Antibody Fv variants against a STAS domain-containing protein

The target was a STAS domain-containing protein from Arthrobacter.

Target sequence: MSSRLKALVQMDLECSHARIEIRGSVDARNVQALYVVAKRTNAIMPGLDIFLDLKRATVLPEVMEQLLHYAEARQLPTRIDPAQSECRLSVSASAVPAQSPSALALAA

Starting Fv, numbered sequentially along each chain: VH: EVQLQQSGPELVKPGASVKMSCKASGYSSTADALNWVKQSHGKSLEWIGRIFMKSGNTFYNQKFKGKATLTVDKSSRTAHMELRSLTSADSALYFCVRDAFEDGLIQFYWGQGTTVTVSS VL: DILLTQSPAILSVSPGERVSFSCRASQSYYYYNHWYQQRTNGSPRLVIKYTTNSESGIPSRFSGSGSGTDFTLSINSVESEDIADYYCQQASPILWTFGGGTKLEIK

In silico complex, binder last:
Amino acid sequence: MSSRLKALVQMDLECSHARIEIRGSVDARNVQALYVVAKRTNAIMPGLDIFLDLKRATVLPEVMEQLLHYAEARQLPTRIDPAQSECRLSVSASAVPAQSPSALALAA
Amino acid sequence: EVQLQQSGPELVKPGASVKMSCKASGYSSTADALNWVKQSHGKSLEWIGRIFMKSGNTFYNQKFKGKATLTVDKSSRTAHMELRSLTSADSALYFCVRDAFEDGLIQFYWGQGTTVTVSS
Amino acid sequence: DILLTQSPAILSVSPGERVSFSCRASQSYYYYNHWYQQRTNGSPRLVIKYTTNSESGIPSRFSGSGSGTDFTLSINSVESEDIADYYCQQASPILWTFGGGTKLEIK
């Protein structure tokens, strides 16, 4: 794995909410682990609102683009969830996307 | 291979509405988004909006809110765009464009375009 | 919102010459720039994606470069089939922005 990804899942079953807080760097190689955590969280109960908190993570622009695409589609990638169940995912990130890989990711 | 088939050219009068369609054939994922792009007089390209085929979630360029309405018919996998209160400024070529992530990379598939001519 | 400014509006070159297309973004929010070719009566065709990646089937004479706010499409030896309009694009989940285009002409 190219980087360490730390995920903390916080459940509020009475309000049908889950929060997945991510720390570390998210790139094309490790983003699948994030989708797996989201799928497992989504399976806990129907109608769960899942809040993906990326405010303390460094996310490559193309990966952020994917995450936002799937959040708006209300689905996870087919390889992760073949059943294509509804996944009500919202993304919380900084107001400005990460700068280009040449500016931010080159330090890695 | 994914192909997008758009409806034929439209000749309409000012003040009328027009509804055009875009149907995807071939391989397609359920997370596909269909976008609409206006090309005025063979040059400038303007994004009108996007609709997700399964969820029906719709996103508009602020400039086109009130002018364009995007819908999807999930059973036929057909997206529609309606333009209302037509004026000569709406005469243009309108493309539908599919975007999807394939092997982690964005892919864009363009339709052939639908010509709308607004004449008095 | 991001504005993409392409310059010049028209490039006129001889066959075999190198040509470069300029695209400048008003902000550096989006890292990647996509480039399209549109021939007369055709649909836009993706040539370069993610600023530098050639699309499958695109001749090796096409290349892309840039970072920050300045992006360039280059053709290192122009051929007659390259006569077209060229557009840069930045696509986000909430907004697609296109440049105004540059027309390539062959003398």
């Amino acid at each position: 794995m190219s980087s360490r990804l730390k995920a903390l899942v916080q459940m509020d079953l009475e309000c049908s909410h889950a929060r997945i807080e991510i720390r570390g760097s998210v790139d094309a190689r490790n983003v699948q682990a994030l989708y797996v955590v989201a799928k497992r969280t989504n399976a806990i109960m129907p109608g769960l609102d899942i809040f993906l908190d990326l405010k303390r993570a460094t996310v490559l622009p193309e990966v952020m683009e994917q995450l936002l695409h799937y959040a708006e589609a209300r689905q996870l990638p087919t390889r992760i969830d073949p059943a294509q169940s509804e996944c009500r995912l919202s993304v919380s990130a900084s107001a400005v996307p990460a700068q280009s890989p040449s500016a931010l990711a080159l330090a890695a | 291979e994914v192909q997008l088939q758009q409806s034929g050219p439209e000749l309409v009068k000012p003040g009328a509405s027009v509804k055009m369609s875009c149907k995807a054939s071939g391989y397609s994922s359920t997370a596909d988004a269909l976008n609409w792009v206006k090309q005025s007089h063979g040059k400038s390209l303007e994004w009108i909006g996007r609709i997700f085929m399964k969820s029906g979630n719709t996103f508009y360029n602020q400039k086109f809110k009130g002018k364009a309405t995007l819908t999807v018919d999930k059973s036929s996998r057909t997206a529609h765009m309606e333009l209302r209160s037509l004026t000569s400024a709406d005469s243009a070529l309108y493309f539908c464009v599919r975007d999807a992530f394939e092997d982690g990379l964005i892919q864009f598939y363009w339709g052939q375009g639908t010509t709308v001519t607004v004449s008095s | 919102d991001i504005l993409l400014t392409q310059s010049p509006a028209i490039l006129s070159v001889s066959p075999g010459e190198r040509v470069s297309f300029s695209c400048r973004a008003s902000q550096s929010y989006y890292y990647y720039n996509h480039w399209y070719q549109q021939r007369t009566n055709g649909s836009p065709r993706l040539v370069i994606k993610y600023t530098t990646n050639s699309e499958s089937g695109i001749p090796s004479r096409f290349s892309g470069s840039g970072s920050g706010t300045d992006f360039t499409l280059s053709i290192n030896s122009v051929e007659s089939e390259d006569i077209a309009d060229y557009y840069c694009q930045q696509a986000s989940p909430i907004l697609w922005t296109f440049g105004g285009g540059t027309k390539l002409e062959i003398k």

All structures and outcomes described here were predicted computationally, and none was measured.

1. Light A91P changed a CDR-L3 alanine that only grazed target Glu65. Predicted binding was essentially unchanged, so the starting design remained the parent sequence. Proline made the same marginal contact, while light Tyr32 moved its hydrogen bond from target Glu62 to Glu65, perhaps an even trade.

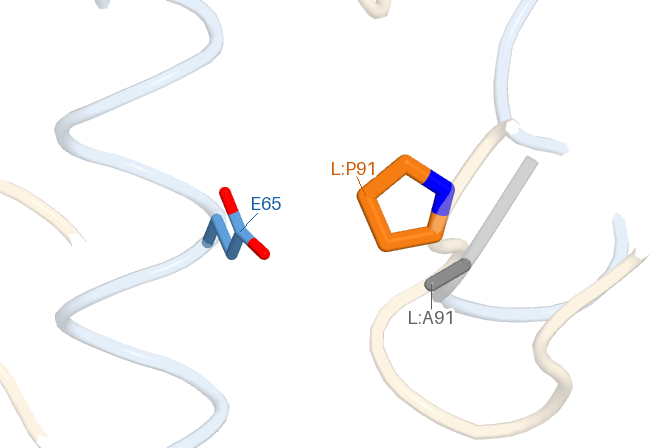
Light A91P beside target Glu65, with the old side chain gray, the new one orange and the target blue. Throughout, dashed lines are the polar contacts of just the one model drawn; the discussion ignores those that don't recur across predictions.

2. Light Y32F removed the hydroxyl from a CDR-L1 tyrosine that lay against target Glu62 and hydrogen-bonded to it. The mutation was predicted to be neutral and was not kept. Phenylalanine rested on target Pro61 and Glu62, suggesting that the hydrogen bond was dispensable.

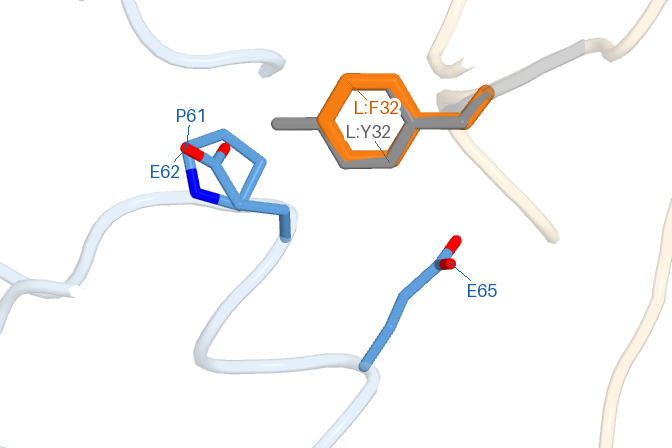
Light Y32F near target Pro61, Glu62 and Glu65, with the old binder overlaid on the new pose.

3. Light A91G removed the methyl group from the alanine at the edge of target Glu65. This variant was predicted to improve binding and became the parent sequence. Glycine still hardly reached that glutamate, but the pose shifted. Direct contacts did not explain the gain, though extra room or backbone freedom may have let CDR-L3 settle differently.

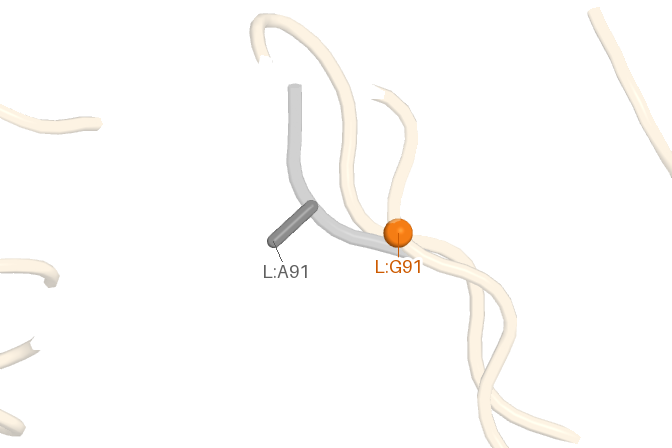
The site of light A91G.

4. Light Y29G removed a CDR-L1 ring that leaned on target Pro97. Predicted binding held steady, and the parent sequence stayed. Glycine had no lasting contact, and light Tyr32 lost its hydrogen bond to target Glu62, so both interactions seemed to matter little.

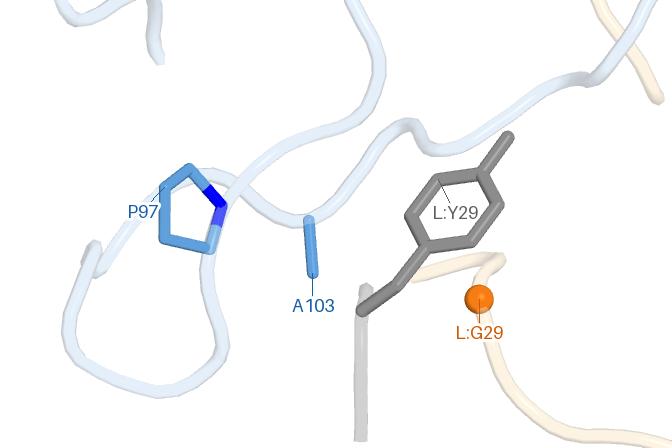
Light Y29G with target Pro97 and Ala103.

5. Heavy F101I replaced a CDR-H3 ring lying across target Glu65, Gln66 and His69. No real change in binding was predicted, and phenylalanine was retained. In a shifted pose, isoleucine covered target Gln66, His69 and Tyr70. Contacts gained by heavy Thr30 and Gly104 may have offset those lost by light Tyr32.

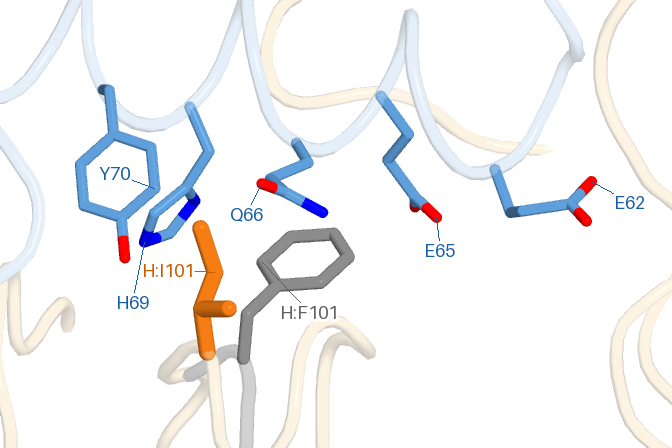
Heavy F101I among target Glu65, Gln66, His69 and Tyr70.

6. Heavy A31T and heavy A100Q were made together. In CDR-H1, Ala31 hydrogen-bonded through its backbone to target His69 and touched target Tyr70, while Ala100 in CDR-H3 only brushed that histidine. The pair was predicted to impair binding and was dropped. The variant could not be placed reliably on the target. Larger side chains may have crowded the helix, but neither mutation could be blamed individually.

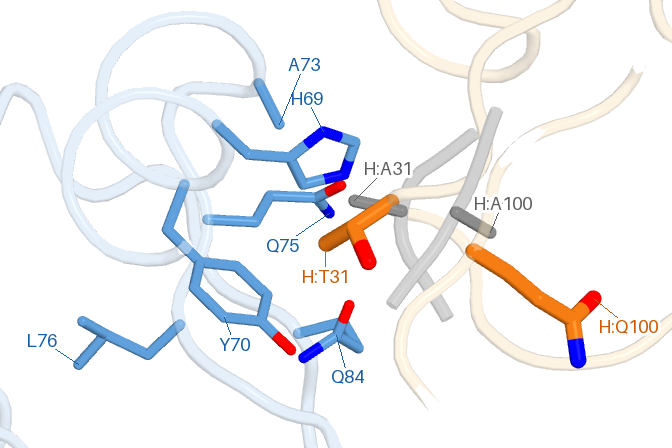
Heavy A31T and A100Q with target residues including His69, Tyr70 and Ala73.

7. Light P93S replaced a CDR-L3 proline seated against target Glu65 and Leu68. Binding was predicted to improve, and serine entered the parent sequence. The pose shifted, placing it against target Leu68, His69 and Glu72. Proline restricts the backbone, and releasing that constraint may have helped in this background.

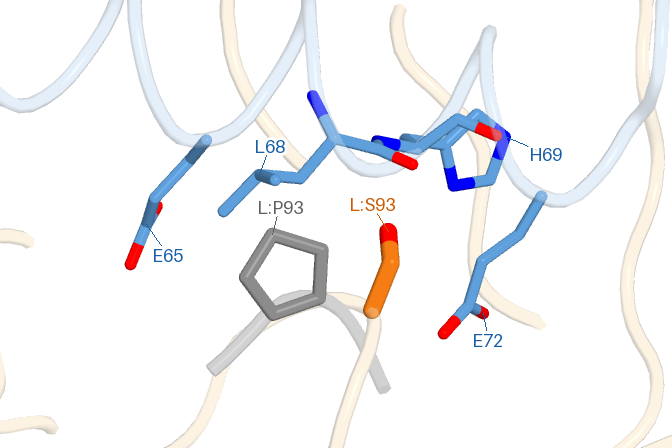
Light P93S near target Glu65, Leu68, His69 and Glu72, with the old binder overlaid on the new pose.

8. Heavy S55R lengthened a CDR-H2 residue that scarcely reached target Ala73. The mutation was predicted to improve binding and was carried forward. Arginine hydrogen-bonded to the backbone of target Gln84 and lay against target Glu86. Its length probably let it engage this loop, where positive charge would also suit the glutamate.

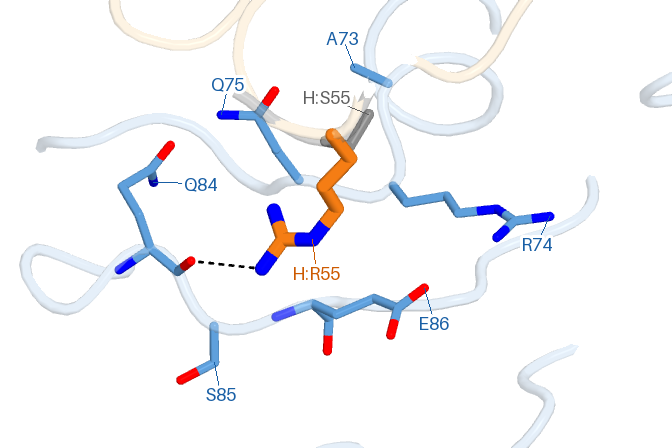
Heavy S55R with target residues including Ala73, Gln84 and Glu86.

9. Light Y29S put a small polar residue in place of the ring on target Pro97. The variant was predicted to bind about as well as the parent sequence and was set aside. The pose moved and serine merely skimmed target Ala98, again suggesting a peripheral position.

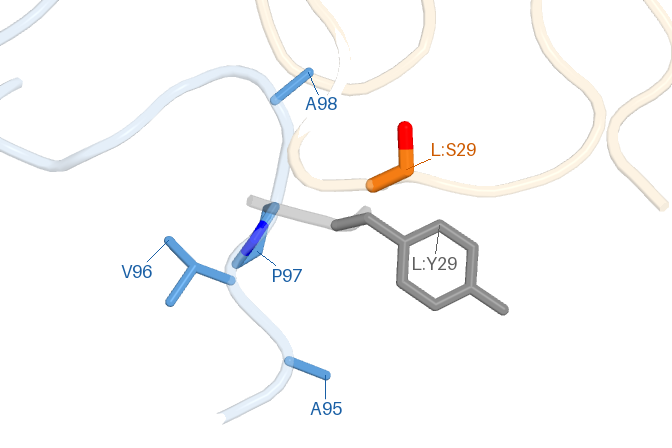
Light Y29S beside target Ala95 through Ala98.

10. Light S93A changed a serine that, in the parent sequence, hydrogen-bonded to the backbone of target Glu65 and touched target Glu65, Leu68 and His69. The predicted effect was neutral, so serine stayed. Alanine kept the latter two contacts, and light Tyr50 gained a hydrogen bond to target Glu65. The serine hydroxyl appeared replaceable.

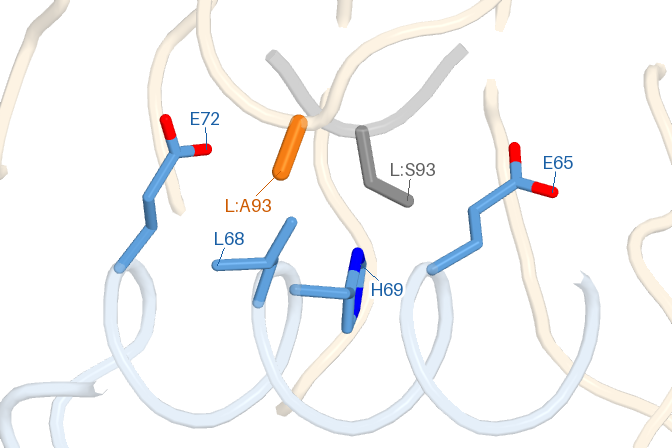
Light S93A facing target Glu65, Leu68, His69 and Glu72.

11. Heavy T30N altered a CDR-H1 threonine that hydrogen-bonded to target Thr78 and Gln84 and, through its own backbone, to target Gln75. Binding was predicted to be much the same, and the mutation was not adopted. Asparagine kept only the backbone bond. The others may have added little, as is common for polar contacts competing with water.

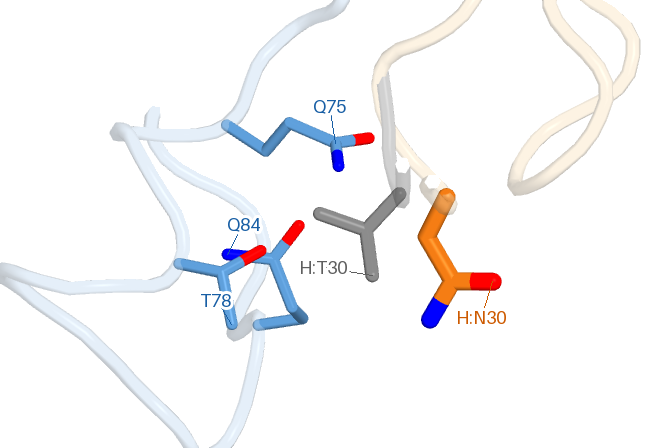
Heavy T30N with target Gln75, Thr78 and Gln84.

12. Light Y29F removed only the hydroxyl from the tyrosine on target Pro97. It made little difference to predicted binding, and tyrosine remained. Phenylalanine loosely met target Ala95, Val96 and Pro97. As with glycine and serine, this stretch of the target showed no evident preference.

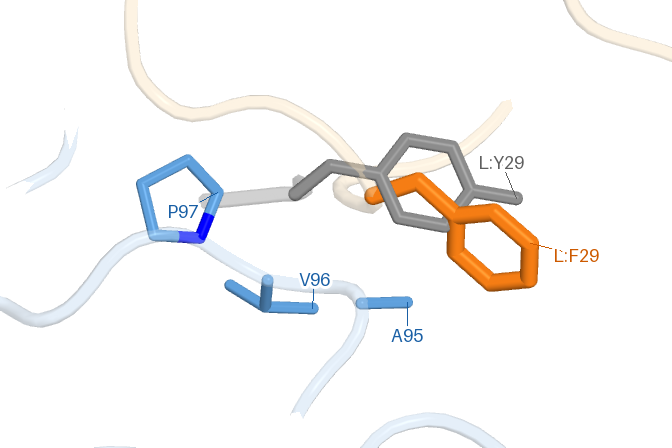
Light Y29F beside target Ala95, Val96 and Pro97.

13. Light S93R introduced a long, charged side chain where serine met target Glu65, Leu68 and His69. Neither gain nor loss was predicted, leaving the parent sequence in place. Arginine touched all three and hydrogen-bonded to the histidine. It formed no salt bridge, and may simply have traded one hydrogen bond for another.

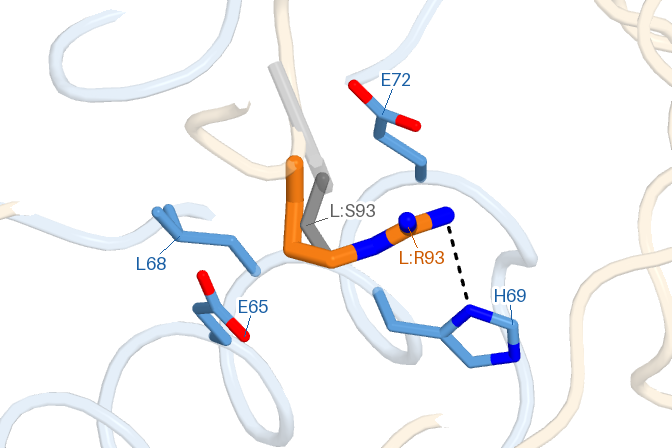
Light S93R facing target Glu65, Leu68, His69 and Glu72.

14. Heavy F108R was combined with light S93P. The CDR-H3 phenylalanine had no persistent target contact, whereas the serine touched target Glu65, Leu68 and His69. Together the mutations were predicted to improve binding, and both were kept. In a shifted pose, heavy Arg108 formed a salt bridge with target Glu65, and light Pro93 only grazed target Leu68 and Glu72. Light Tyr31 gained packing against target Met64, Leu68 and Ala93. The new charge pair was a plausible contributor, but neither mutation was tested alone in this background.

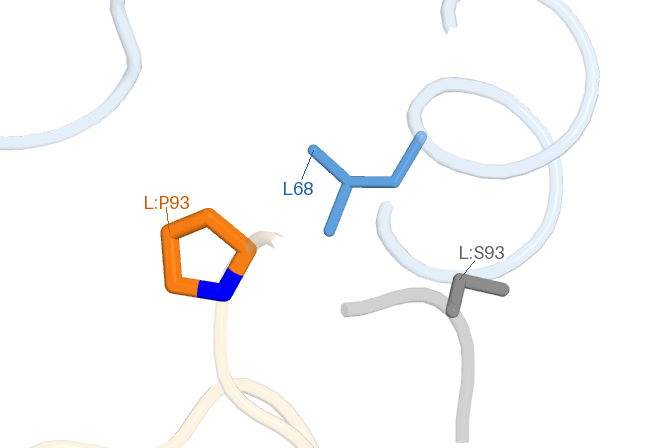
Light S93P near target Leu68, with the old binder overlaid on the new pose.

15. Heavy L105R changed a CDR-H3 leucine that had no stable contact with the target. Predicted binding stayed level, and leucine was retained. Arginine found no steady partner either, suggesting that positive charge alone offered little.

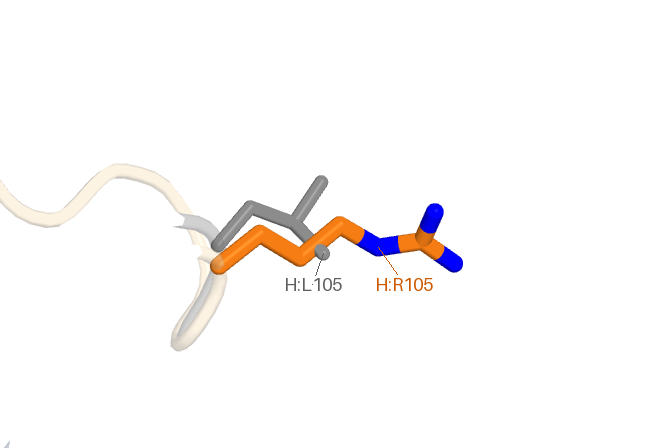
The site of heavy L105R.

16. Heavy F52N replaced the CDR-H2 ring covering target His69, Glu72 and Ala73. It was predicted to impair binding severely and was discarded. Asparagine kept only a faint contact with target Ala73, and the pose shifted. New hydrogen bonds from heavy Arg50, Arg55 and Gly104 apparently could not replace the broad aromatic packing.

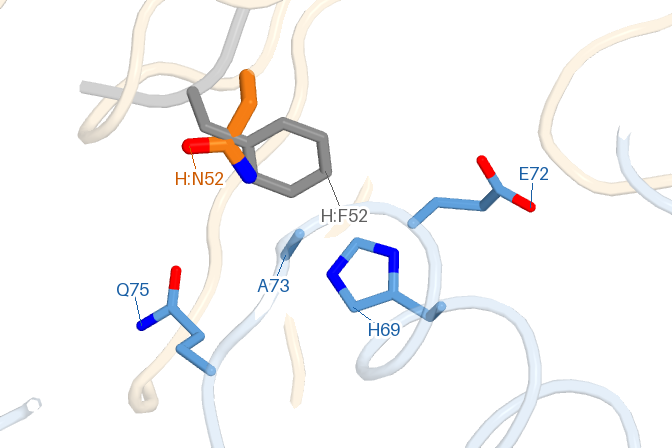
Heavy F52N with target His69, Glu72, Ala73 and Gln75.

The best design came from variant 14 and was predicted to bind far better than the start, with a confidently modelled interface. It carried light A91G, heavy S55R and heavy F108R, with light position 93 back at its original proline.

Final sequence: VH: EVQLQQSGPELVKPGASVKMSCKASGYSSTADALNWVKQSHGKSLEWIGRIFMKRGNTFYNQKFKGKATLTVDKSSRTAHMELRSLTSADSALYFCVRDAFEDGLIQRYWGQGTTVTVSS VL: DILLTQSPAILSVSPGERVSFSCRASQSYYYYNHWYQQRTNGSPRLVIKYTTNSESGIPSRFSGSGSGTDFTLSINSVESEDIADYYCQQGSPILWTFGGGTKLEIK

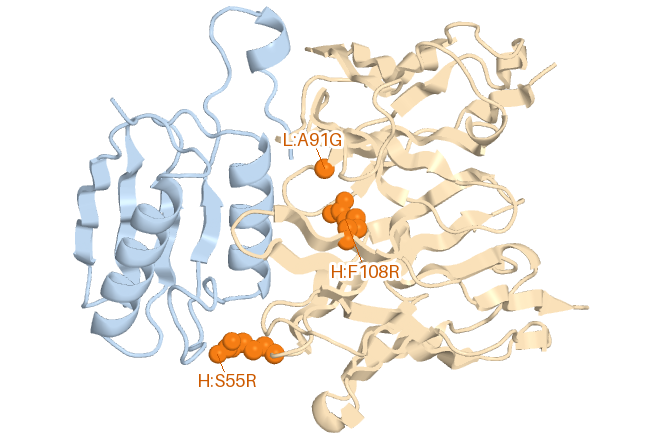
The final complex, with the target pale blue, the binder pale orange and side chains that differ from the start as orange spheres.

Overall, the predictions favored covering the target helix from Pro61 to Ala73 with aromatic or hydrophobic side chains. Heavy Phe52 was the clearest case, accompanied by heavy Phe59, light Tyr31 and heavy Phe101, where isoleucine also served. Charged residues had specific partners: heavy Arg108, Arg50 and Asp103 paired with target Glu65, Glu72 and Arg79, respectively. Light Tyr32, His34 and Tyr50 also hydrogen-bonded to target Glu65.

The predictions also favored arginine at heavy 55, reaching the target loop at Gln84 and Glu86, and glycine at light 91. Light 29 was permissive, and the best choice at light 93 remained uncertain alongside heavy Arg108. The changes they disfavored were exchanging the ring at heavy 52 for a small polar side chain and enlarging heavy Ala31 and Ala100 together beside target His69.